The target is a minor tail protein, or possibly one domain of it, from the tailed phages (Caudoviricetes). Its site combines a helix face, a short strand and neighbouring loops, and the binder is a nanobody.

Target sequence: MGTSKQFSTTVPIEPDADIEAARWLARESFERTADNRGMKIHDYTETIVPAADIPPKMGEHLPLPIDAYVWYRFTAVGRVDDDLAAWFTAESQHRNEVNAHAKSV

Starting nanobody: ELQLVESGGGLVQAGGSLTVSCAASGRTSSINAMGWSRQAPGKERELVAVIDNRGGIYYADTVKGRFTISRDNAKNTLYLQMNSLKPEDTAMYYCAALVAGLYIRTYWGQGTQVTVSG

The two are predicted to dock like this:
């Protein structure tokens, strides 16, 4: 058994969105990422994060104020090869941020 | 921008079949998932089915085994094949496209009416 780690991501969802579909898509993306890294995940949870608890920096490039969005935090526990998984996670986060920024222009 | 146009709704007898379609145009390469939701009179909108850009599929329990969602990527068209229709399937059916970036945004069509008699 490898080391178990808690993983989470916090996602803003636009008002009037298809919330159930958005939650499903976020979970599918989260599980696929884990599977691609050889992780087995469990103890999956979803929580709504109050807008007041969202760091202002996370809303810096959003077209609406932070409190206009519904913020969902998705959390799971997985077993990972720590060195390789950490590297892939960092690269994926940087690339996603760049791609999202380009799409919004 | 991104536009969605539904078609194929109509009146059908209980036990019958119907296919509704949704044509997407504009910035379709940014779509991460597409789906169908429905709203019956006096009820809240409910998710029916979703397909993501890698082929993952979700169905609501109420339609599982009777409805089939599919997507033709070459035509940017989403389909919902509805079999064994029941009067309780009567609703306005909305196409949705989900774009995931710094935030998740939904684009909605105007809806197509499905009425199941009998």

Numbering runs sequentially along each chain, without an antibody scheme. All structures and binding effects described here are computed predictions, with no laboratory measurement behind them.

At the start, the nanobody's CDR2 loop lies against the target helix around Trp24, Glu28 and Arg32. Its CDR3 follows the target from Val11 to Asp18, with framework residues alongside.

## Variant 1: framework

What happens when A96G removes one methyl group from the framework?

The predicted loss is large. Binder Ala96 only grazes target Asp18, yet the glycine variant cannot be placed reliably. So faint a contact does not explain the result, though glycine may loosen the base of CDR3.

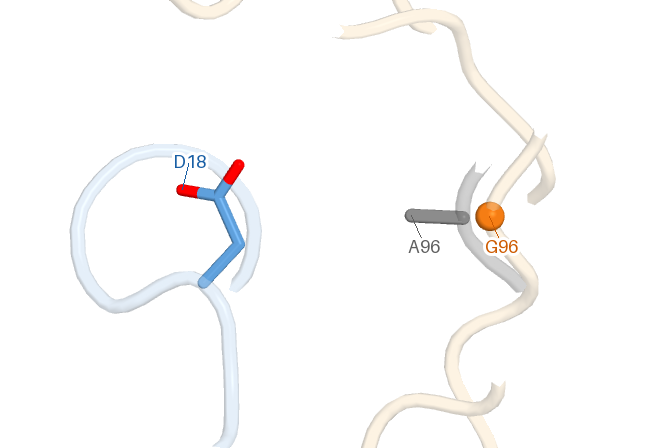
A96G beside target Asp18, with the old side chain gray, the new one orange and target residues blue. Each close-up shows one of several predicted models, with close polar atoms joined by dashes; the text goes by what most predictions agree on, which may be fewer bonds.

## Variant 2: CDR2 and CDR3

How does the starting design respond to D52Y+L102M?

It suffers a large predicted loss. Binder Asp52 originally touches target Trp24 and forms a salt bridge with Arg32, while binder Leu102 skims target Pro12, His61 and Leu62. No dependable complex emerges afterwards. Tyrosine may crowd the helix, but neither swap is tested alone.

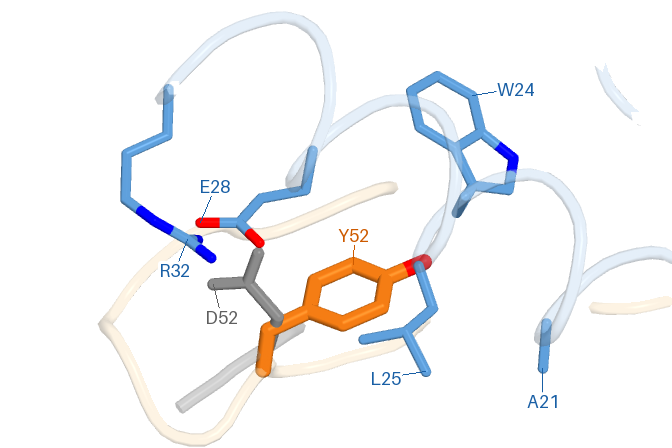
D52Y with target Ala21, Trp24, Leu25, Glu28 and Arg32.

## Variant 3: CDR1 and CDR3

What follows from N32S+Y103K?

A large loss is predicted, and the binding position becomes uncertain. Binder Asn32 hardly reaches target Leu25, whereas binder Tyr103 nestles among target Pro12, Glu14, Leu62, Pro63 and Tyr69. Trading that broad ring for a flexible, charged chain is the likelier cause.

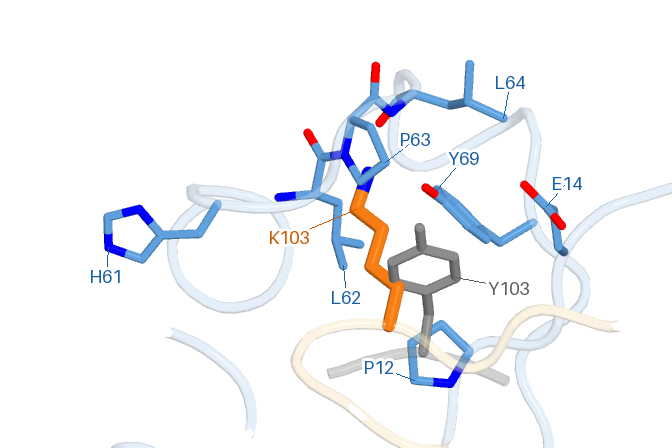
Y103K laid onto the earlier pose, with target Pro12, Glu14, His61, Leu62, Pro63 and Tyr69.

## Variant 4: CDR2 and CDR3

Where does D52S+G56H+Y103W leave the design?

It brings a predicted loss. Binder Trp103 meets the same target residues as the tyrosine, and binder His56 rests on target Trp24 and gains a hydrogen bond to Glu28. Binder Ser52 keeps target Trp24 but gives up the Arg32 salt bridge. The contacts do not single out a responsible swap.

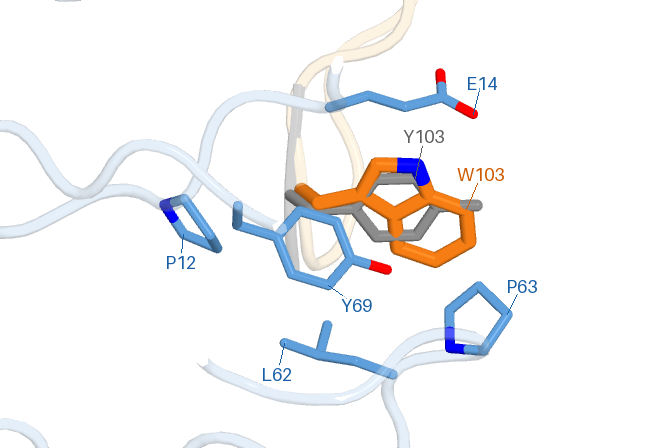
Y103W among target Pro12, Glu14, Leu62, Pro63 and Tyr69.

## Variant 5: CDR2 and CDR3

What is the effect of R54K+G101D?

The result is a large predicted loss, with no trustworthy placement. Binder Arg54 lies against the like-charged target Arg32, and lysine preserves that charge. Binder Gly101 has no lasting target contact, so any harm from aspartate may come through loop shape or added negative charge.

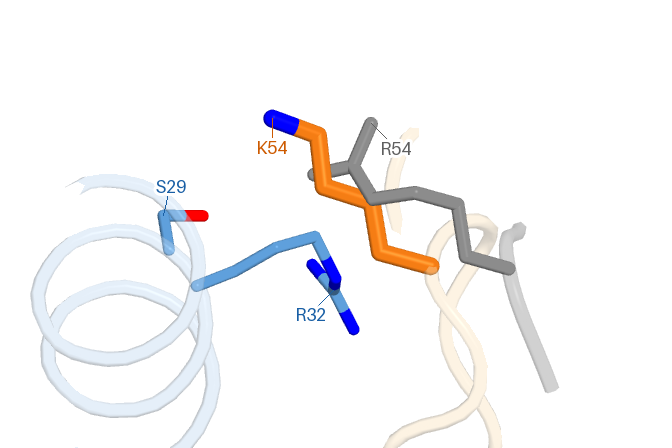
R54K laid onto the earlier pose, with target Ser29 and Arg32.

## Variant 6: CDR2 and CDR3

How does R54G+V99S compare with the start?

Predicted binding is essentially unchanged. Glycine at binder position 54 removes both the like-charge pairing and most of the contact with target Arg32, effects that may cancel. Binder position 99 makes no steady contact as valine or serine.

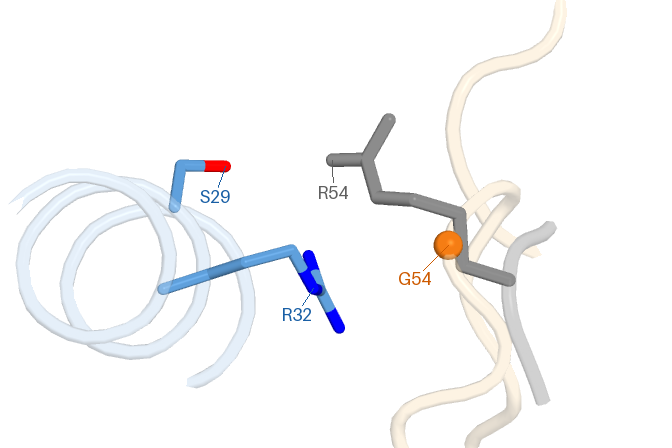
R54G near target Ser29 and Arg32.

## Variant 7: CDR2 and CDR3

What do the larger side chains of D52E+L102F do?

They leave the prediction about level. Binder Glu52 keeps the salt bridge to target Arg32 and reaches Leu25, but remains near the target's negative Glu28. Binder Phe102 settles against target His61. Extra contact brings no evident benefit here.

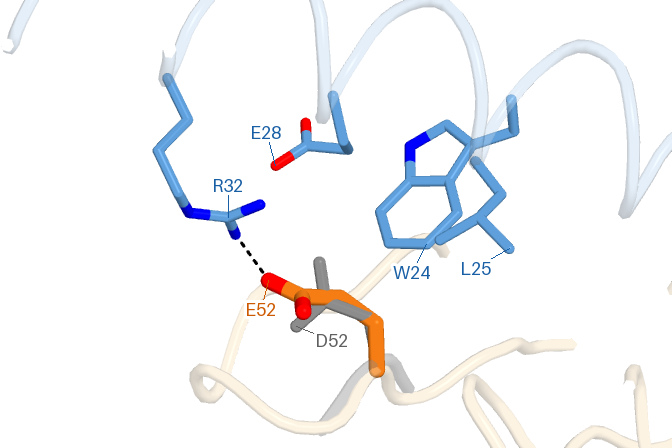
D52E with target Trp24, Leu25, Glu28 and Arg32.

## Variant 8: CDR2

What comes of adding a ring with G56F?

No appreciable change is predicted. Binder Gly56 just brushes target Trp24, while phenylalanine lies against both Trp24 and Arg32. The position apparently has room for a ring without needing one.

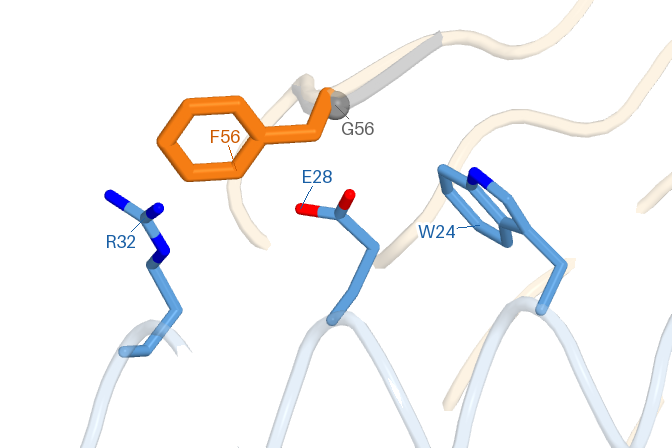
G56F with target Trp24, Glu28 and Arg32.

## Variant 9: CDR2

How does G56Y+Y58V fare?

This pair gives a predicted loss. Binder Tyr56 contacts target Trp24 and Arg32, as phenylalanine does, and binder position 58 still touches Trp24. Since a ring at 56 is tolerated alone, suspicion falls on the short, branched valine, although it is not isolated.

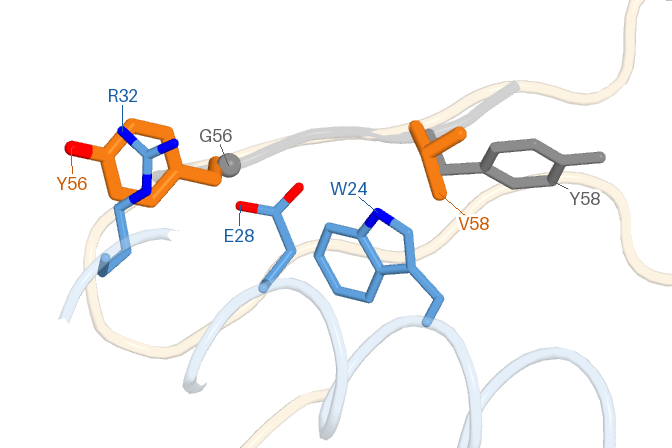
G56Y+Y58V with target Trp24, Glu28 and Arg32.

## Variant 10: CDR1

What does N32W do by itself?

It causes a large predicted loss. Binder Trp32 gives up asparagine's light touch on target Leu25, and the hydrogen bond from framework Ser37 to target Asp18 also disappears. The bulky ring may shift how the whole nanobody sits. The start remains the best design so far.

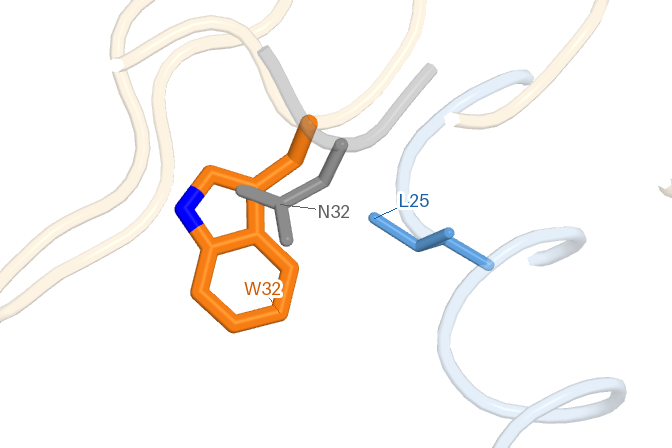
N32W near target Leu25.

## Variant 11: CDR2 and CDR3

Which way does G56N+T106S move the design?

It yields a predicted gain, and both swaps are carried forward. Binder Asn56 makes fuller contact with target Trp24 than glycine does. Binder Ser106 retains target Ala17 and the hydrogen bond to Asp18's backbone, while shedding threonine's packing against Asp18. Either small polar residue could be the better fit.

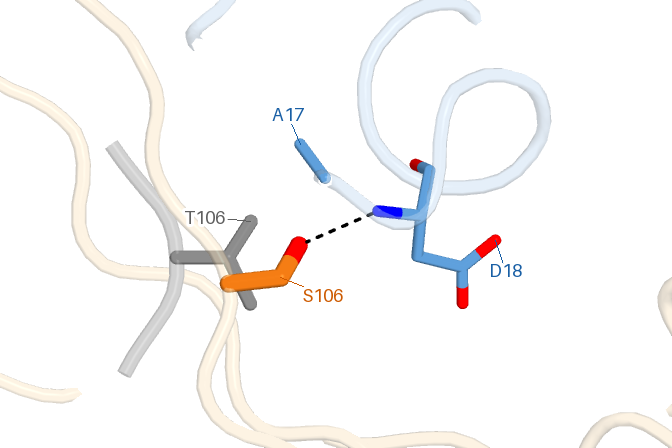
T106S beside target Ala17 and Asp18.

## Variant 12: CDR2

What happens when Y58K is added to the best design so far?

A gain is predicted, so the lysine stays. Both side chains lean on target Trp24. Lysine's long chain may cover that ring better than valine can, and its charge may suit an acidic surface that includes target Glu20. No new salt bridge appears, so this remains an inference.

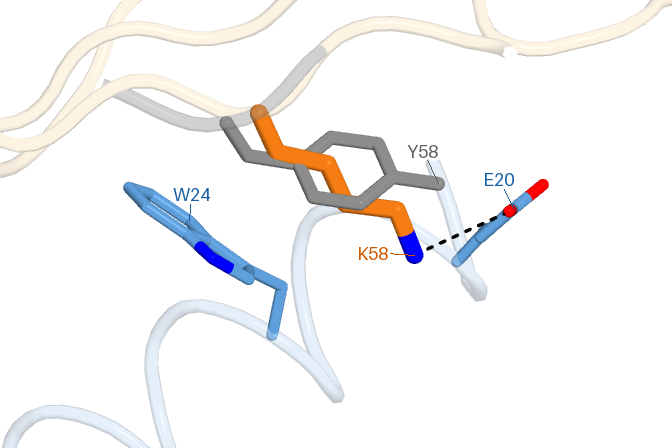
Y58K with target Glu20 and Trp24.

## Variant 13: CDR2 and CDR3

How does V50I+L102I+R105S compare with the best design so far?

It shows a predicted loss and is set aside. Binder Ile50 keeps target Ala21 and Trp24, and binder Ile102 adds target Leu62 to the His61 contact that leucine now makes. Binder Ser105 still touches target Glu14 but cannot form arginine's salt bridge, a plausible source of the loss.

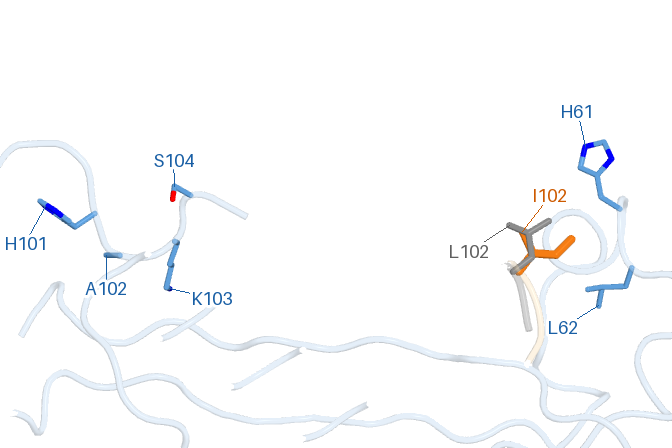
L102I with target residues including His61 and Leu62.

## Variant 14: CDR3

What results from the hydrophobic exchange L98M?

The outcome is a predicted loss. Both binder side chains meet target Ala21, Ala22 and Leu25, so the contacts offer no explanation. Branched leucine may fit this nonpolar patch better than flexible methionine.

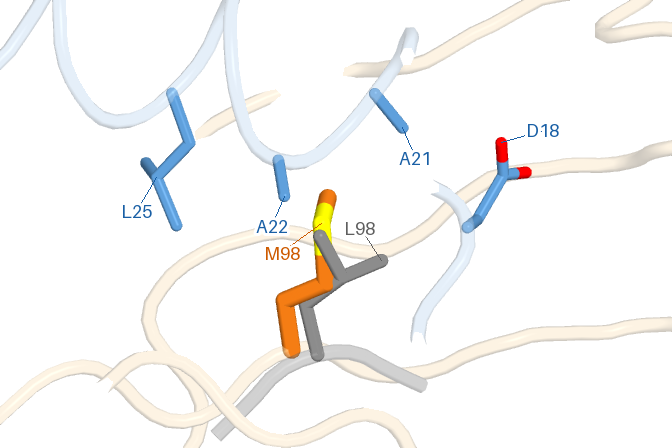
L98M with target Asp18, Ala21, Ala22 and Leu25.

## Variant 15: CDR3

What does A100E+S106W bring?

It brings a large predicted loss and no credible bound arrangement. Beforehand, binder Ala100 grazes target Leu25 and binder Ser106 bonds to the backbone of target Asp18. Tryptophan may be too big for that close approach, or glutamate may be unwelcome beside a nonpolar residue.

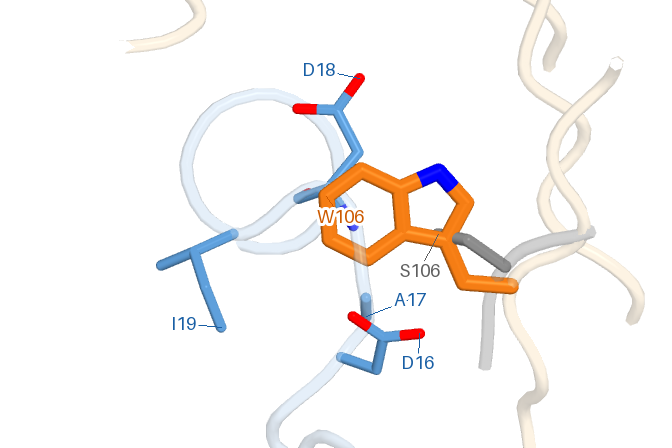
S106W laid onto the earlier pose, with target Asp16, Ala17, Asp18 and Ile19.

## Variant 16: CDR3

How does the design take I104L+S106Y?

The predicted loss is large, and the complex is left unresolved. Binder Ile104 fits against target Val11, Ile13 and Ala22 while its backbone pairs with target Pro12 and Glu14. Leucine's different branching could disturb this, and a ring replacing binder Ser106 could crowd the target's Asp18 loop.

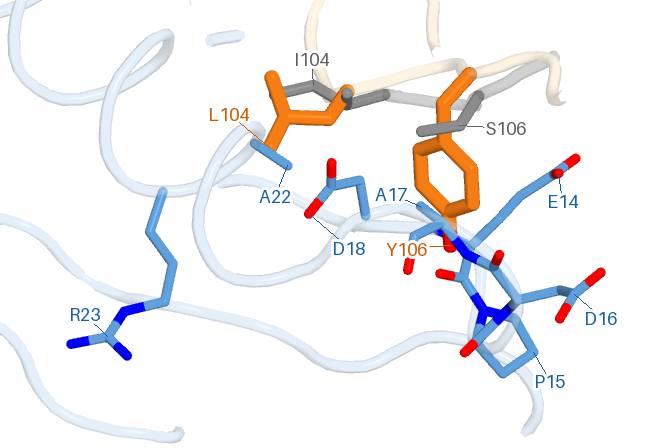
I104L+S106Y laid onto the earlier pose, with target Glu14 through Asp18, Ala22 and Arg23.

## Variant 17: all three CDRs

What is the outcome of A33N+D52N+V99R?

Together they produce a predicted gain, and all are kept. Binder Asn33 exchanges alanine's contact with target Leu25 for a hydrogen bond to the backbone of target Ala21. Binder Asp52, by now without its salt bridge, sits near the like-charged target Glu28; asparagine hydrogen-bonds to that glutamate and keeps target Trp24. Binder Arg99, like valine, has no steady partner.

The new bonds and relieved repulsion may outweigh what is lost: binder Ser37's bond to target Asp18, binder Leu47's contact with target Ala21, and binder Leu98's with target Leu25. No swap can be credited alone.

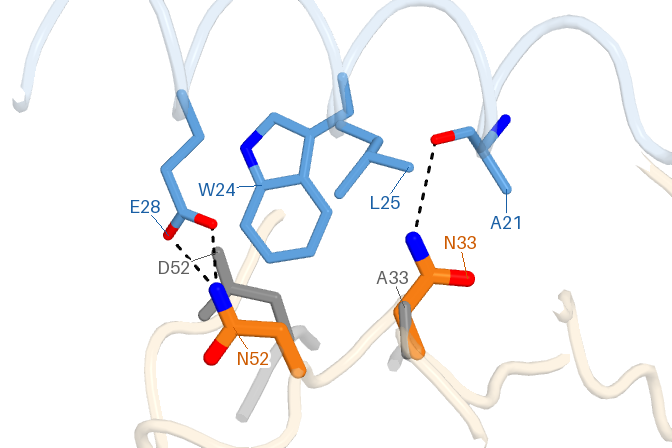
A33N+D52N with target Ala21, Trp24, Leu25 and Glu28.

## Variant 18: CDR1 and CDR3

What does N32I+I104E do to the best design so far?

A large predicted loss follows, with no reliable placement. Binder Asn32 rests on target Leu25 by this stage, so replacing it may matter. The stronger suspect is binder Glu104, which would put a charge against the target's nonpolar Val11, Ile13 and Ala22.

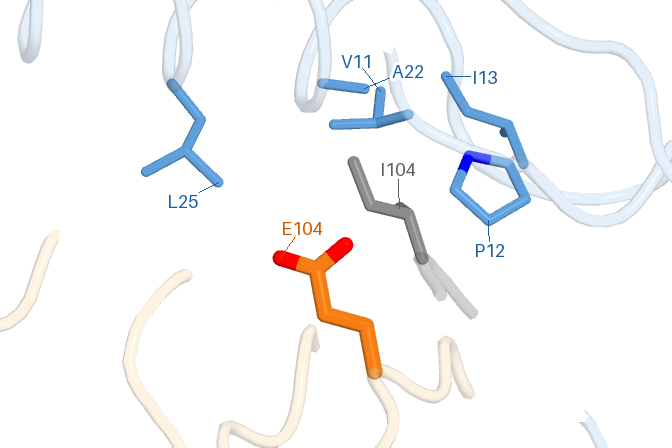
I104E laid onto the earlier pose, with target Val11, Pro12, Ile13, Ala22 and Leu25.

## The resulting design

Variant 17 is the best overall. It carries A33N+D52N+G56N+Y58K+V99R+T106S and shows a large predicted gain over the start, with a confidently modelled interface.

Final nanobody: ELQLVESGGGLVQAGGSLTVSCAASGRTSSINNMGWSRQAPGKERELVAVINNRGNIKYADTVKGRFTISRDNAKNTLYLQMNSLKPEDTAMYYCAALRAGLYIRSYWGQGTQVTVSG

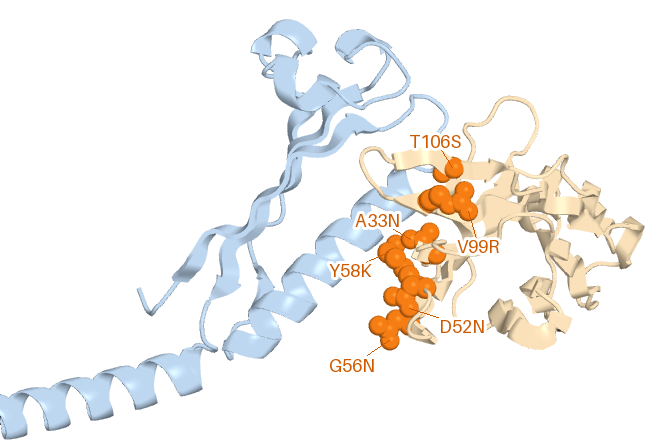
The final complex, with the target pale blue, the binder pale orange and side chains that differ from the start as orange spheres.

## What this target wants

Along the target's strand and loops, the predictions favor a closely fitted CDR3: nonpolar Ile104 with its backbone paired to the target, aromatic Tyr103, positive Arg105 opposite target Glu14, and a small hydroxyl side chain at 106. Binder Leu98 covers target Ala21 and Ala22, while framework Trp108 bonds to the backbone of target Asp16.

On the helix, they favor surrounding target Trp24 with binder Val50, Asn52, Asn56 and Lys58. Those neutral amides also hydrogen-bond to target Glu28, and binder Asn33 reaches the backbone of target Ala21.

The predictions disfavor binder Gly96, Trp32 and Met98, each tested alone. Combined swaps suggest, less certainly, avoiding charge at binder positions 103 and 104, large rings at 106 or 52, acids at 100 or 101, and removal of the Arg105 salt bridge.